Nanobody design against the fluoroacetyl-CoA-specific thioesterase-like domain-containing protein from Actinomycetes

Target sequence: MKPSTTELSCTVRHRVADRDTAAHWGNDLPVLATPVLLWLGETTAMRAVEEHLEDGEMTVGVSHDSAHLAPTPQGREVRISARLVERRGRRLVFEVAAYDDWELVFQGRHTRAVVRRDDFVELVRGKSEAAAGVTP

Starting nanobody, numbered sequentially along the chain: QVQLQESGGGLVQPGGSLRLSCAASGLDYKYAVMSWYRQAPGKERELVATTGSFSSFAQYADSVKGRFTISRDNAKNTVSLQMNSLKPEDTAVYYCNLRLSSYVGRTDYWGQGTQVTVSS

The predicted pose of the binder on its target:
């Protein structure tokens, strides 16, 4: 990943569609579902560092530590922001927050790892070809 | 018991600065939202600034943008308000607020308030 002297951040706007609501996630409520916010936080973080990745690099999701603080009605917008706050080797830590038109509705930390795409694909291929060691 | 204690208010001339501080005790919820509100005589209480755990995503009332800065020290469970370029219109009682998630029962906690007076 390229060095940077500037803060790496991104803000995206997202209108809550029908598919983004709790109904798609099994609760039949016309409000933004928590998993959609987690997904939006990840993609916003990916965009924040996209131009600083070297050829053949990508990021993969590692962890979330976050809270969904308030509901947002279907049809309304949320603004999701992600900011890179820590680089430790290949580990990237982001602060993530989202506001709707009324209040802060989501906040937390998200960790991603910088990997070489080819190495990651080979890791997955190697696992798929190996005999399973653990069964449910 | 959750308790909020404000400090740092006082009398200051127009153009001066003050720093308010609010310490929270009795609850350490890292995802709580902390805010400053103010109420001038004869007016309704209004939001001044709000922040979650990350001050970089703080939001401000239009009347204070560029002059006031909210910051939060999560380790000490404190929130501060740096008030620069103070105007007579900033004269009010300033209240610290701590708010928990509204999904599972929204609870607001309020401090007792600290007076800020901007007068020549």
């Amino acid at each position: 990943m390229k060095p940077s002297t500037t803060e790496l951040s991104c803000t995206v706007r997202h209108r809550v569609a029908d598919r983004d609501t709790a109904a798609h996630w099994g609760n039949d409520l016309p409000v933004l579902a928590t998993p959609v916010l987690l997904w939006l936080g990840e993609t916003t973080a990916m965009r924040a560092v996209e131009e600083h990745l070297e050829d053949g690099e990508m990021t993969v999701g590692v962890s979330h530590d976050s809270a969904h603080l308030a509901p947002t009605p279907q049809g309304r917008e949320v603004r999701i922001s992600a900011r890179l706050v820590e680089r430790r080797g290949r580990r990237l830590v982001f602060e993530v927050a989202a506001y709707d038109d009324w209040e802060l509705v989501f906040q937390g930390r998200h960790t991603r790892a910088v990997v070489r795409r080819d190495d990651f694909v080979e890791l997955v291929r190697g696992k798929s070809e190996a005999a399973a060691g653990v069964t449910p | 018991q959750v308790q909020l204690q404000e400090s740092g208010g006082g009398l200051v001339q127009p153009g001066g600065s003050l720093r308010l501080s609010c310490a929270a005790s009795g609850l350490d919820y890292k995802y709580a939202v902390m805010s400053w509100y103010r109420q001038a005589p004869g007016k309704e209480r209004e939001l001044v600034a709000t922040t979650g755990s990350f001050s970089s995503f703080a939001q401000y009332a239009d009347s204070v943008k560029g002059r006031f800065t909210i910051s939060r020290d999560n380790a000490k469970n404190t929130v501060s308000l740096q008030m620069n370029s103070l105007k007579p219109e900033d004269t009010a009682v300033y209240y610290c607020n701590l708010r928990l998630s509204s999904y599972v029962g929204r609870t607001d906690y309020w401090g007792q308030g600290t007076q800020v007076t901007v007068s020549s």

All structures and binding effects here come from computation, not measurement.

1. The first trial mutates the binder from K to N at position 30, in CDR1, where the lysine forms a salt bridge with target D65. Status of the mutation: predicted affinity roughly retained from the running best, which remains the starting design. N30 makes no lasting contact, and binder Y31 loses its hydrogen bonds to the backbone of target D65 and S66. These polar contacts appear dispensable.

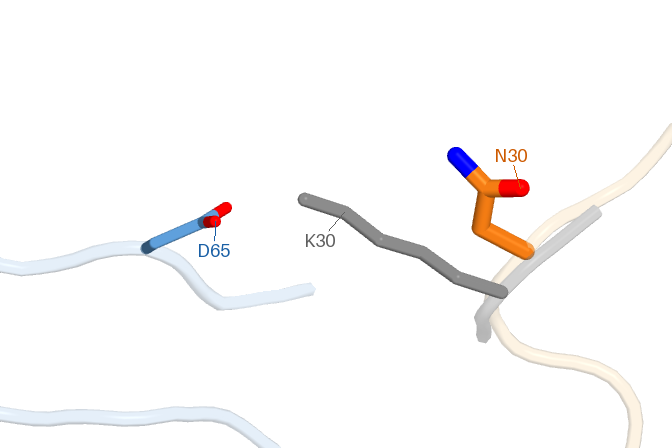
K to N at position 30 beside target D65, with the old side chain gray, the new one orange and target residues blue. These views use one predicted model apiece and draw its polar contacts as dashes; a bond that most other predictions lack is treated as absent in the text.

2. CDR3 takes R to Y at position 99, S to Y at 101 and S to Y at 102. S101 touches target L69 and hydrogen-bonds to its backbone, while R99 only grazes target E103 and S102 grazes L69. The combined substitution sharply reduces predicted affinity and is dropped. No reliable binding pose emerges. The rings may crowd the target's loop, but no single mutation can be blamed.

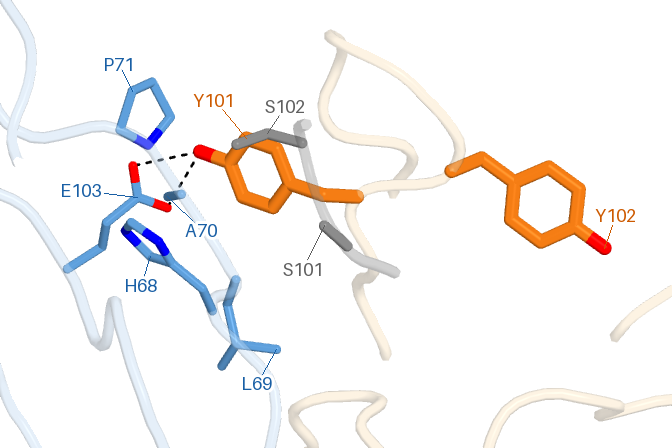
S to Y at positions 101 and 102, with target H68 through P71 and E103.

3. In CDR2, S becomes T at position 53. The serine's backbone hydrogen-bonds to target Q107. The way I see it, this is a predicted gain for binding, and T53 enters the running best. Threonine keeps the backbone bond and adds a side-chain hydrogen bond to Q107. Its methyl group may hold the hydroxyl in a more useful orientation.

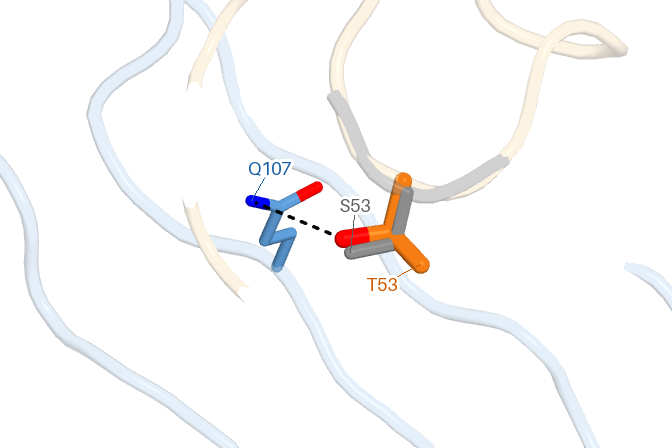
S to T at position 53, with target Q107.

4. The next mutation is S to P at position 56, where the CDR2 serine rests against target R83 and hydrogen-bonds to it. Basically, proline pushes predicted binding downward, so S56 stays. P56 lies against target S81 to R83 and E95 to A97, and binder F54 and S55 gain hydrogen bonds to target Q107 and Y99, respectively. However, the hydroxyl bond to R83 disappears, T53 loses its side-chain bond to Q107, and F54 leaves E95. The rigid ring probably shifts the loop at a cost the new contacts cannot repay.

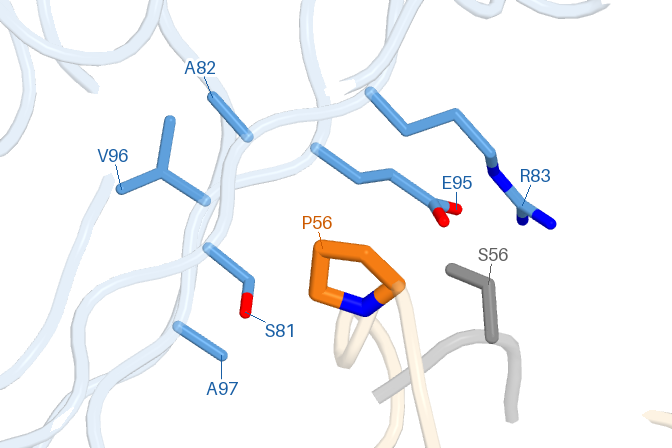
S to P at position 56, with the old binder laid onto the new pose and target S81 to R83 and E95 to A97 drawn.

5. This trial changes F to K at position 57 in CDR2. The ring covers target S81, R83, E95, V96 and A97, and the backbone hydrogen-bonds to target Y99. Status of the mutation: predicted affinity greatly diminished versus the running best, which keeps F57. The variant has no dependable pose. A flexible, charged chain is probably a poor replacement for a flat ring lying across these strands, especially near target R83.

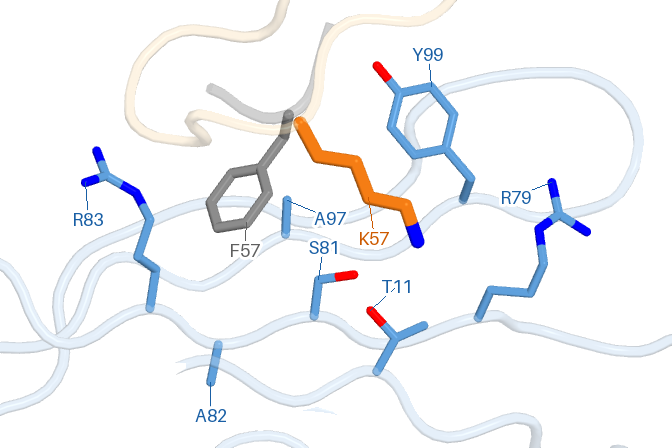
F to K at position 57, laid onto the earlier pose, with target residues including S81, R83, A97 and Y99.

6. The binder takes Y to H at position 31, V to L at 33 and G to A at 52. Y31 lies against target S66, A67 and Q107, hydrogen-bonding to D65 through its side chain and to Q107 through its backbone. V33 brushes target L69 and L104, and G52 brushes L104 and Q107. Together the substitutions strongly reduce modelled affinity, and none is kept. The complex cannot be placed with confidence. A smaller ring at 31 or added bulk at the other sites could be responsible.

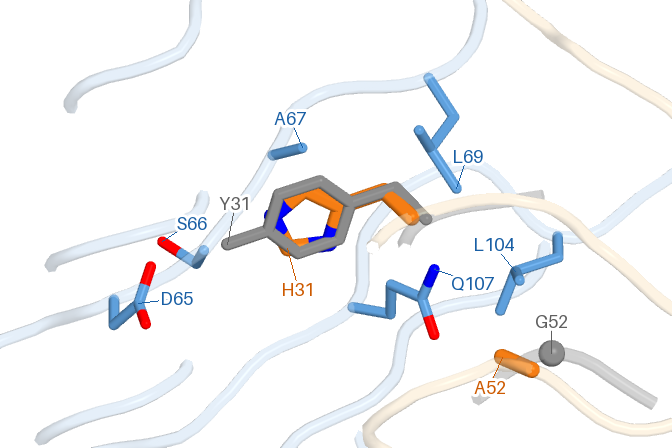
Y to H at position 31 and G to A at 52, with target D65 to A67, L69, L104 and Q107.

7. The mutations are V to P at position 33, F to M at 54 and Y to H at 103. V33 lightly touches target L69 and L104, F54 in CDR2 sits against target E95, G108 and R109, and Y103 in CDR3 meets target H68 and P71. The way I see it, the set is a large predicted loss for binding, and it is discarded. P33 engages L69 and L104 more fully, H103 keeps the tyrosine's partners, and M54 trades E95 for Q107. Binder S101 hydrogen-bonds to the L69 backbone, while Y31 and S56 lose packing against target Q107 and R83, respectively. These mixed changes do not explain so steep a fall.

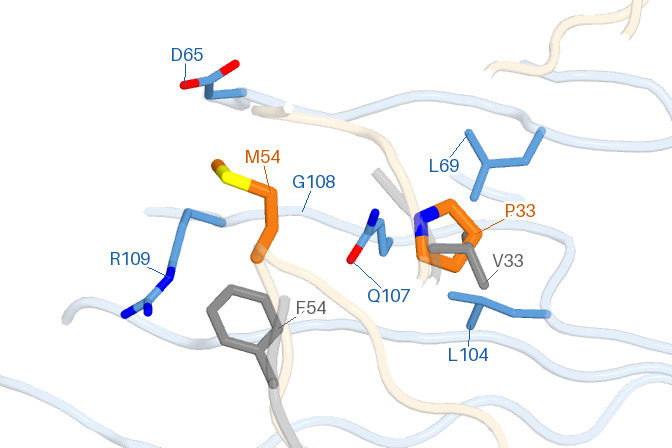
F to M at position 54 and V to P at 33, with the old binder laid onto the new pose and target residues including L69, L104 and Q107 to R109.

8. Here Y becomes S at position 31, F becomes G at 54 and Y becomes T at 103. The old rings contact the target around D65 to A67, G108 and P71, respectively. Basically, the combination pushes predicted binding far downward, leaving the running best unchanged. No credible pose is found. Removing so much aromatic surface is the likely cause, though each ring's share is unresolved.

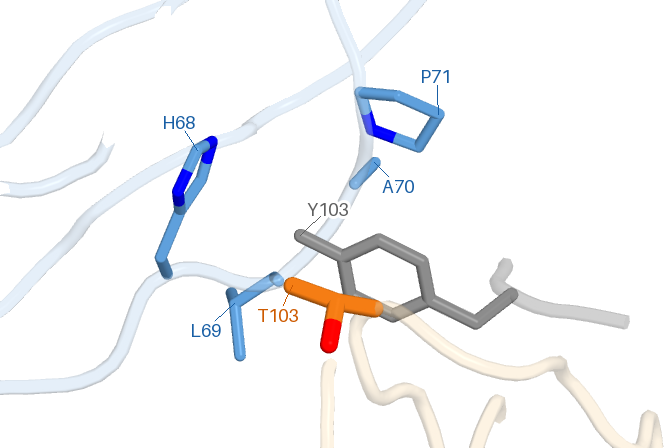
Y to T at position 103, laid onto the earlier pose, with target H68 through P71.

9. The mutation is Y to W at position 31, where the tyrosine hydrogen-bonds to target D65 and lies against S66, A67 and Q107. Status of the mutation: predicted affinity improved over the running best, so W31 is carried forward with T53. Tryptophan gives up the bond to D65 but keeps the backbone bond to Q107, and it covers D65 to A67, Q107 and G108. Broad coverage of these strands seems worth more than the tyrosine hydroxyl.

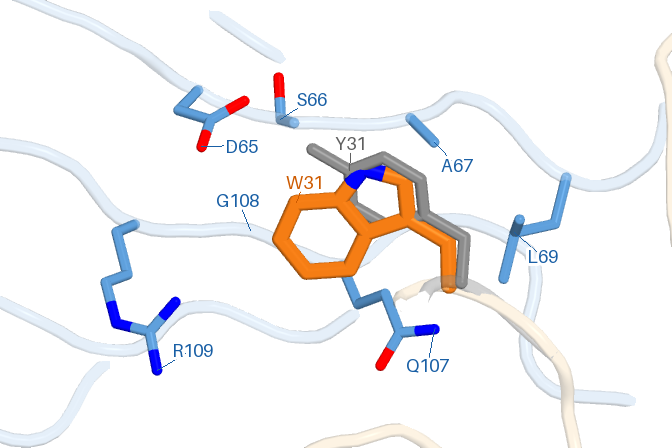
Y to W at position 31, with target D65 to A67, L69 and Q107 to R109.

10. This trial changes Y to S at position 103, where the binder's ring touches target H68 and P71. The substitution is about neutral with respect to predicted affinity, and the running best stands. S103 has no persistent target contact, which suggests that the ring contributes little.

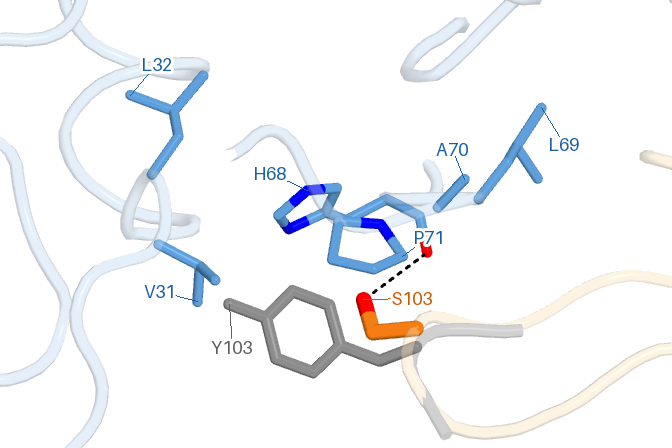
Y to S at position 103, with target V31, L32 and H68 through P71.

11. F becomes T at position 54, replacing the ring that rests on target E95, G108 and R109. The way I see it, this is a major loss for predicted binding, and F54 stays. T54 hydrogen-bonds to E95 but loses the packing. Since target G108 has no side chain, it probably leaves a flat patch that a ring can cover and a short polar residue cannot.

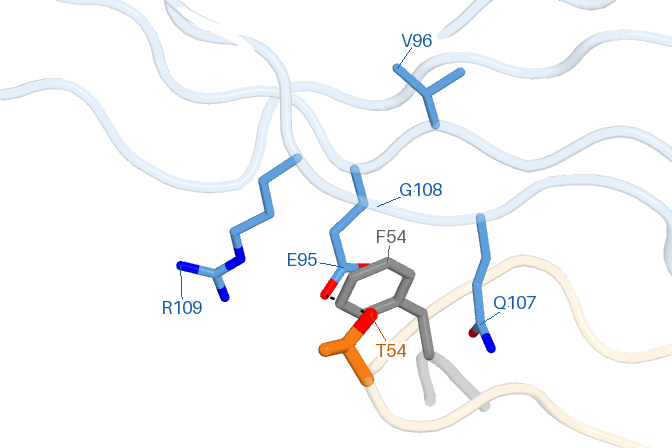
F to T at position 54, with target E95, V96 and Q107 to R109.

12. The binder takes A to S at position 32, S to D at 101 and Y to L at 103. A32 skims target Q107, S101 touches target L69, and Y103 meets target H68 and P71. Basically, the set pushes predicted binding upward, and all of it joins the running best. S32 and D101 keep their predecessors' contacts, while L103 only brushes L69 to P71. Binder S102 gains a hydrogen bond to target E103, binder R106 loses its salt bridge to that residue, and F57 reaches target A82. A better-seated CDR3 may explain the gain, but no mutation earns the credit alone.

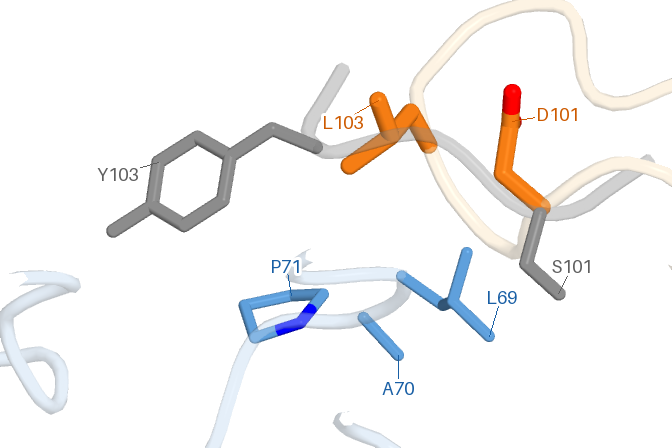
Y to L at position 103 and S to D at 101, with the old binder laid onto the new pose and target L69 to P71 drawn.

13. The mutation is F to N at position 54, where the ring still contacts target E95, G108 and R109. Status of the mutation: predicted affinity severely diminished versus the running best, which is kept. The pose becomes too uncertain to read. As with threonine, a small polar group seems unable to replace the ring's surface.

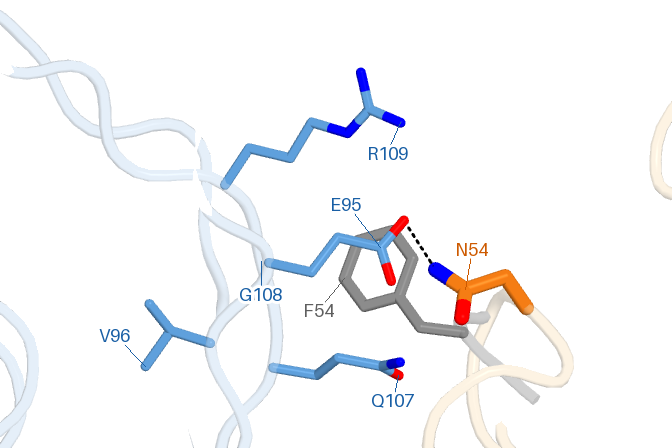
F to N at position 54, with target E95, V96 and Q107 to R109.

14. CDR2 takes F to R at position 54, S to Y at 56 and F to K at 57. F54 covers the patch at target G108, S56 hydrogen-bonds to target R83, and F57 spans target S81 to R83 and E95 to A97. The combined substitution greatly reduces expected affinity and is not adopted. No trustworthy pose results. Lysine at 57 was already very costly alone, so little can be inferred about the other mutations.

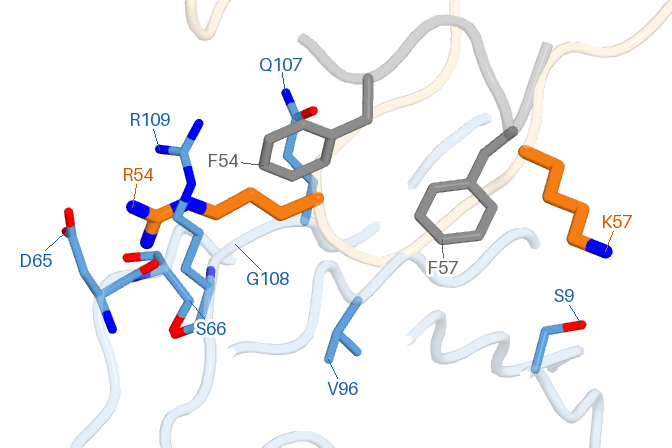
F to K at position 57 and F to R at 54, laid onto the earlier pose, with target residues including V96 and Q107 to R109.

15. F becomes N at position 57, where the ring spans those same strands and the backbone bonds to target Y99. The way I see it, this is a predicted loss for binding, so F57 remains. N57 keeps the backbone bond but lies only against target A97, and binder S56 loses its packing against R83. Even an uncharged replacement costs something, which points to the ring's coverage as important.

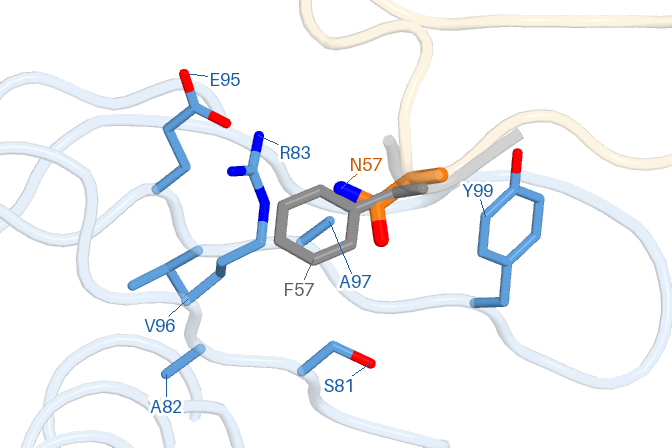
F to N at position 57, with target S81 to R83, E95 to A97 and Y99.

16. The mutation is D to V at position 101, where the aspartate touches target L69. Basically, valine pushes predicted binding downward, and D101 is kept. V101 still touches L69, and binder R106 regains its salt bridge with target E103. However, binder S102 loses its backbone bond with L69 and its hydrogen bond to E103, and F57 leaves target A82. Aspartate may support the CDR3 shape that positions S102, whereas branched, nonpolar valine may disturb it.

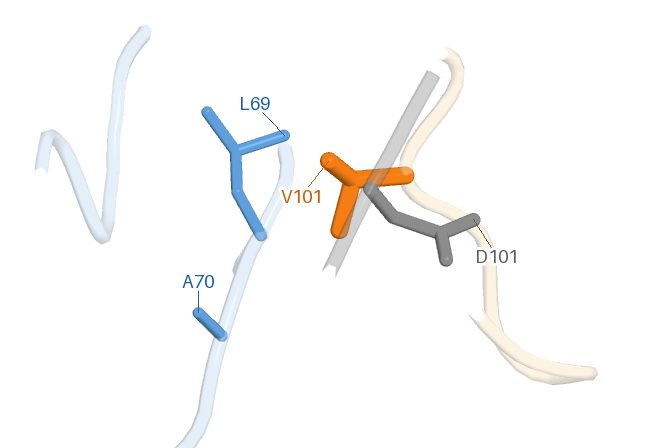
D to V at position 101, with target L69 and A70.

The best design overall comes from trial 12 and carries W31, S32, T53, D101 and L103. It is predicted to bind far better than the start, with a confidently modelled interface.

Final sequence: QVQLQESGGGLVQPGGSLRLSCAASGLDYKWSVMSWYRQAPGKERELVATTGTFSSFAQYADSVKGRFTISRDNAKNTVSLQMNSLKPEDTAVYYCNLRLDSLVGRTDYWGQGTQVTVSS

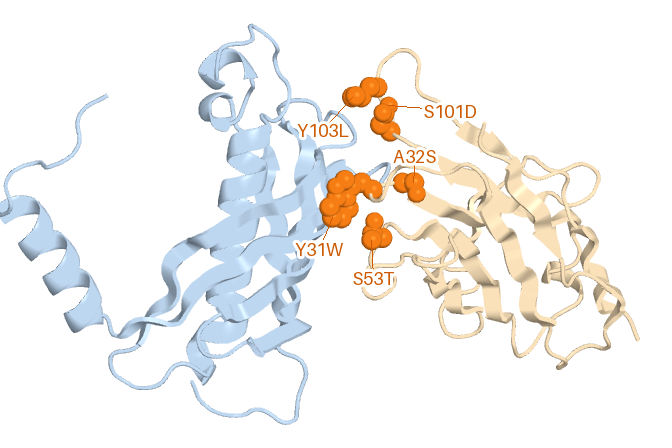
The final complex, with the target pale blue, the binder pale orange and side chains that differ from the start as orange spheres.

The predictions favor aromatic side chains laid across the target's strands: binder W31 over D65 to A67, Q107 and G108, F54 over E95, G108 and R109, and F57 over S81 to R83 and E95 to A97. Beside these rings they favor small hydroxyl residues, with T53 bonding to target Q107 and S56 to target R83.

In CDR3, the favored arrangement has D101 against target L69, S102 hydrogen-bonding to the L69 backbone and to target E103, and binder R99 forming a salt bridge with E103. The binder's K30 salt bridge and a ring at position 103 appear optional.

The predictions argue against small polar residues at binder positions 54 and 57, lysine at 57, proline at 56 and valine at 101. Tyrosines at 99, 101 and 102 are also disfavored, though they were tried only together.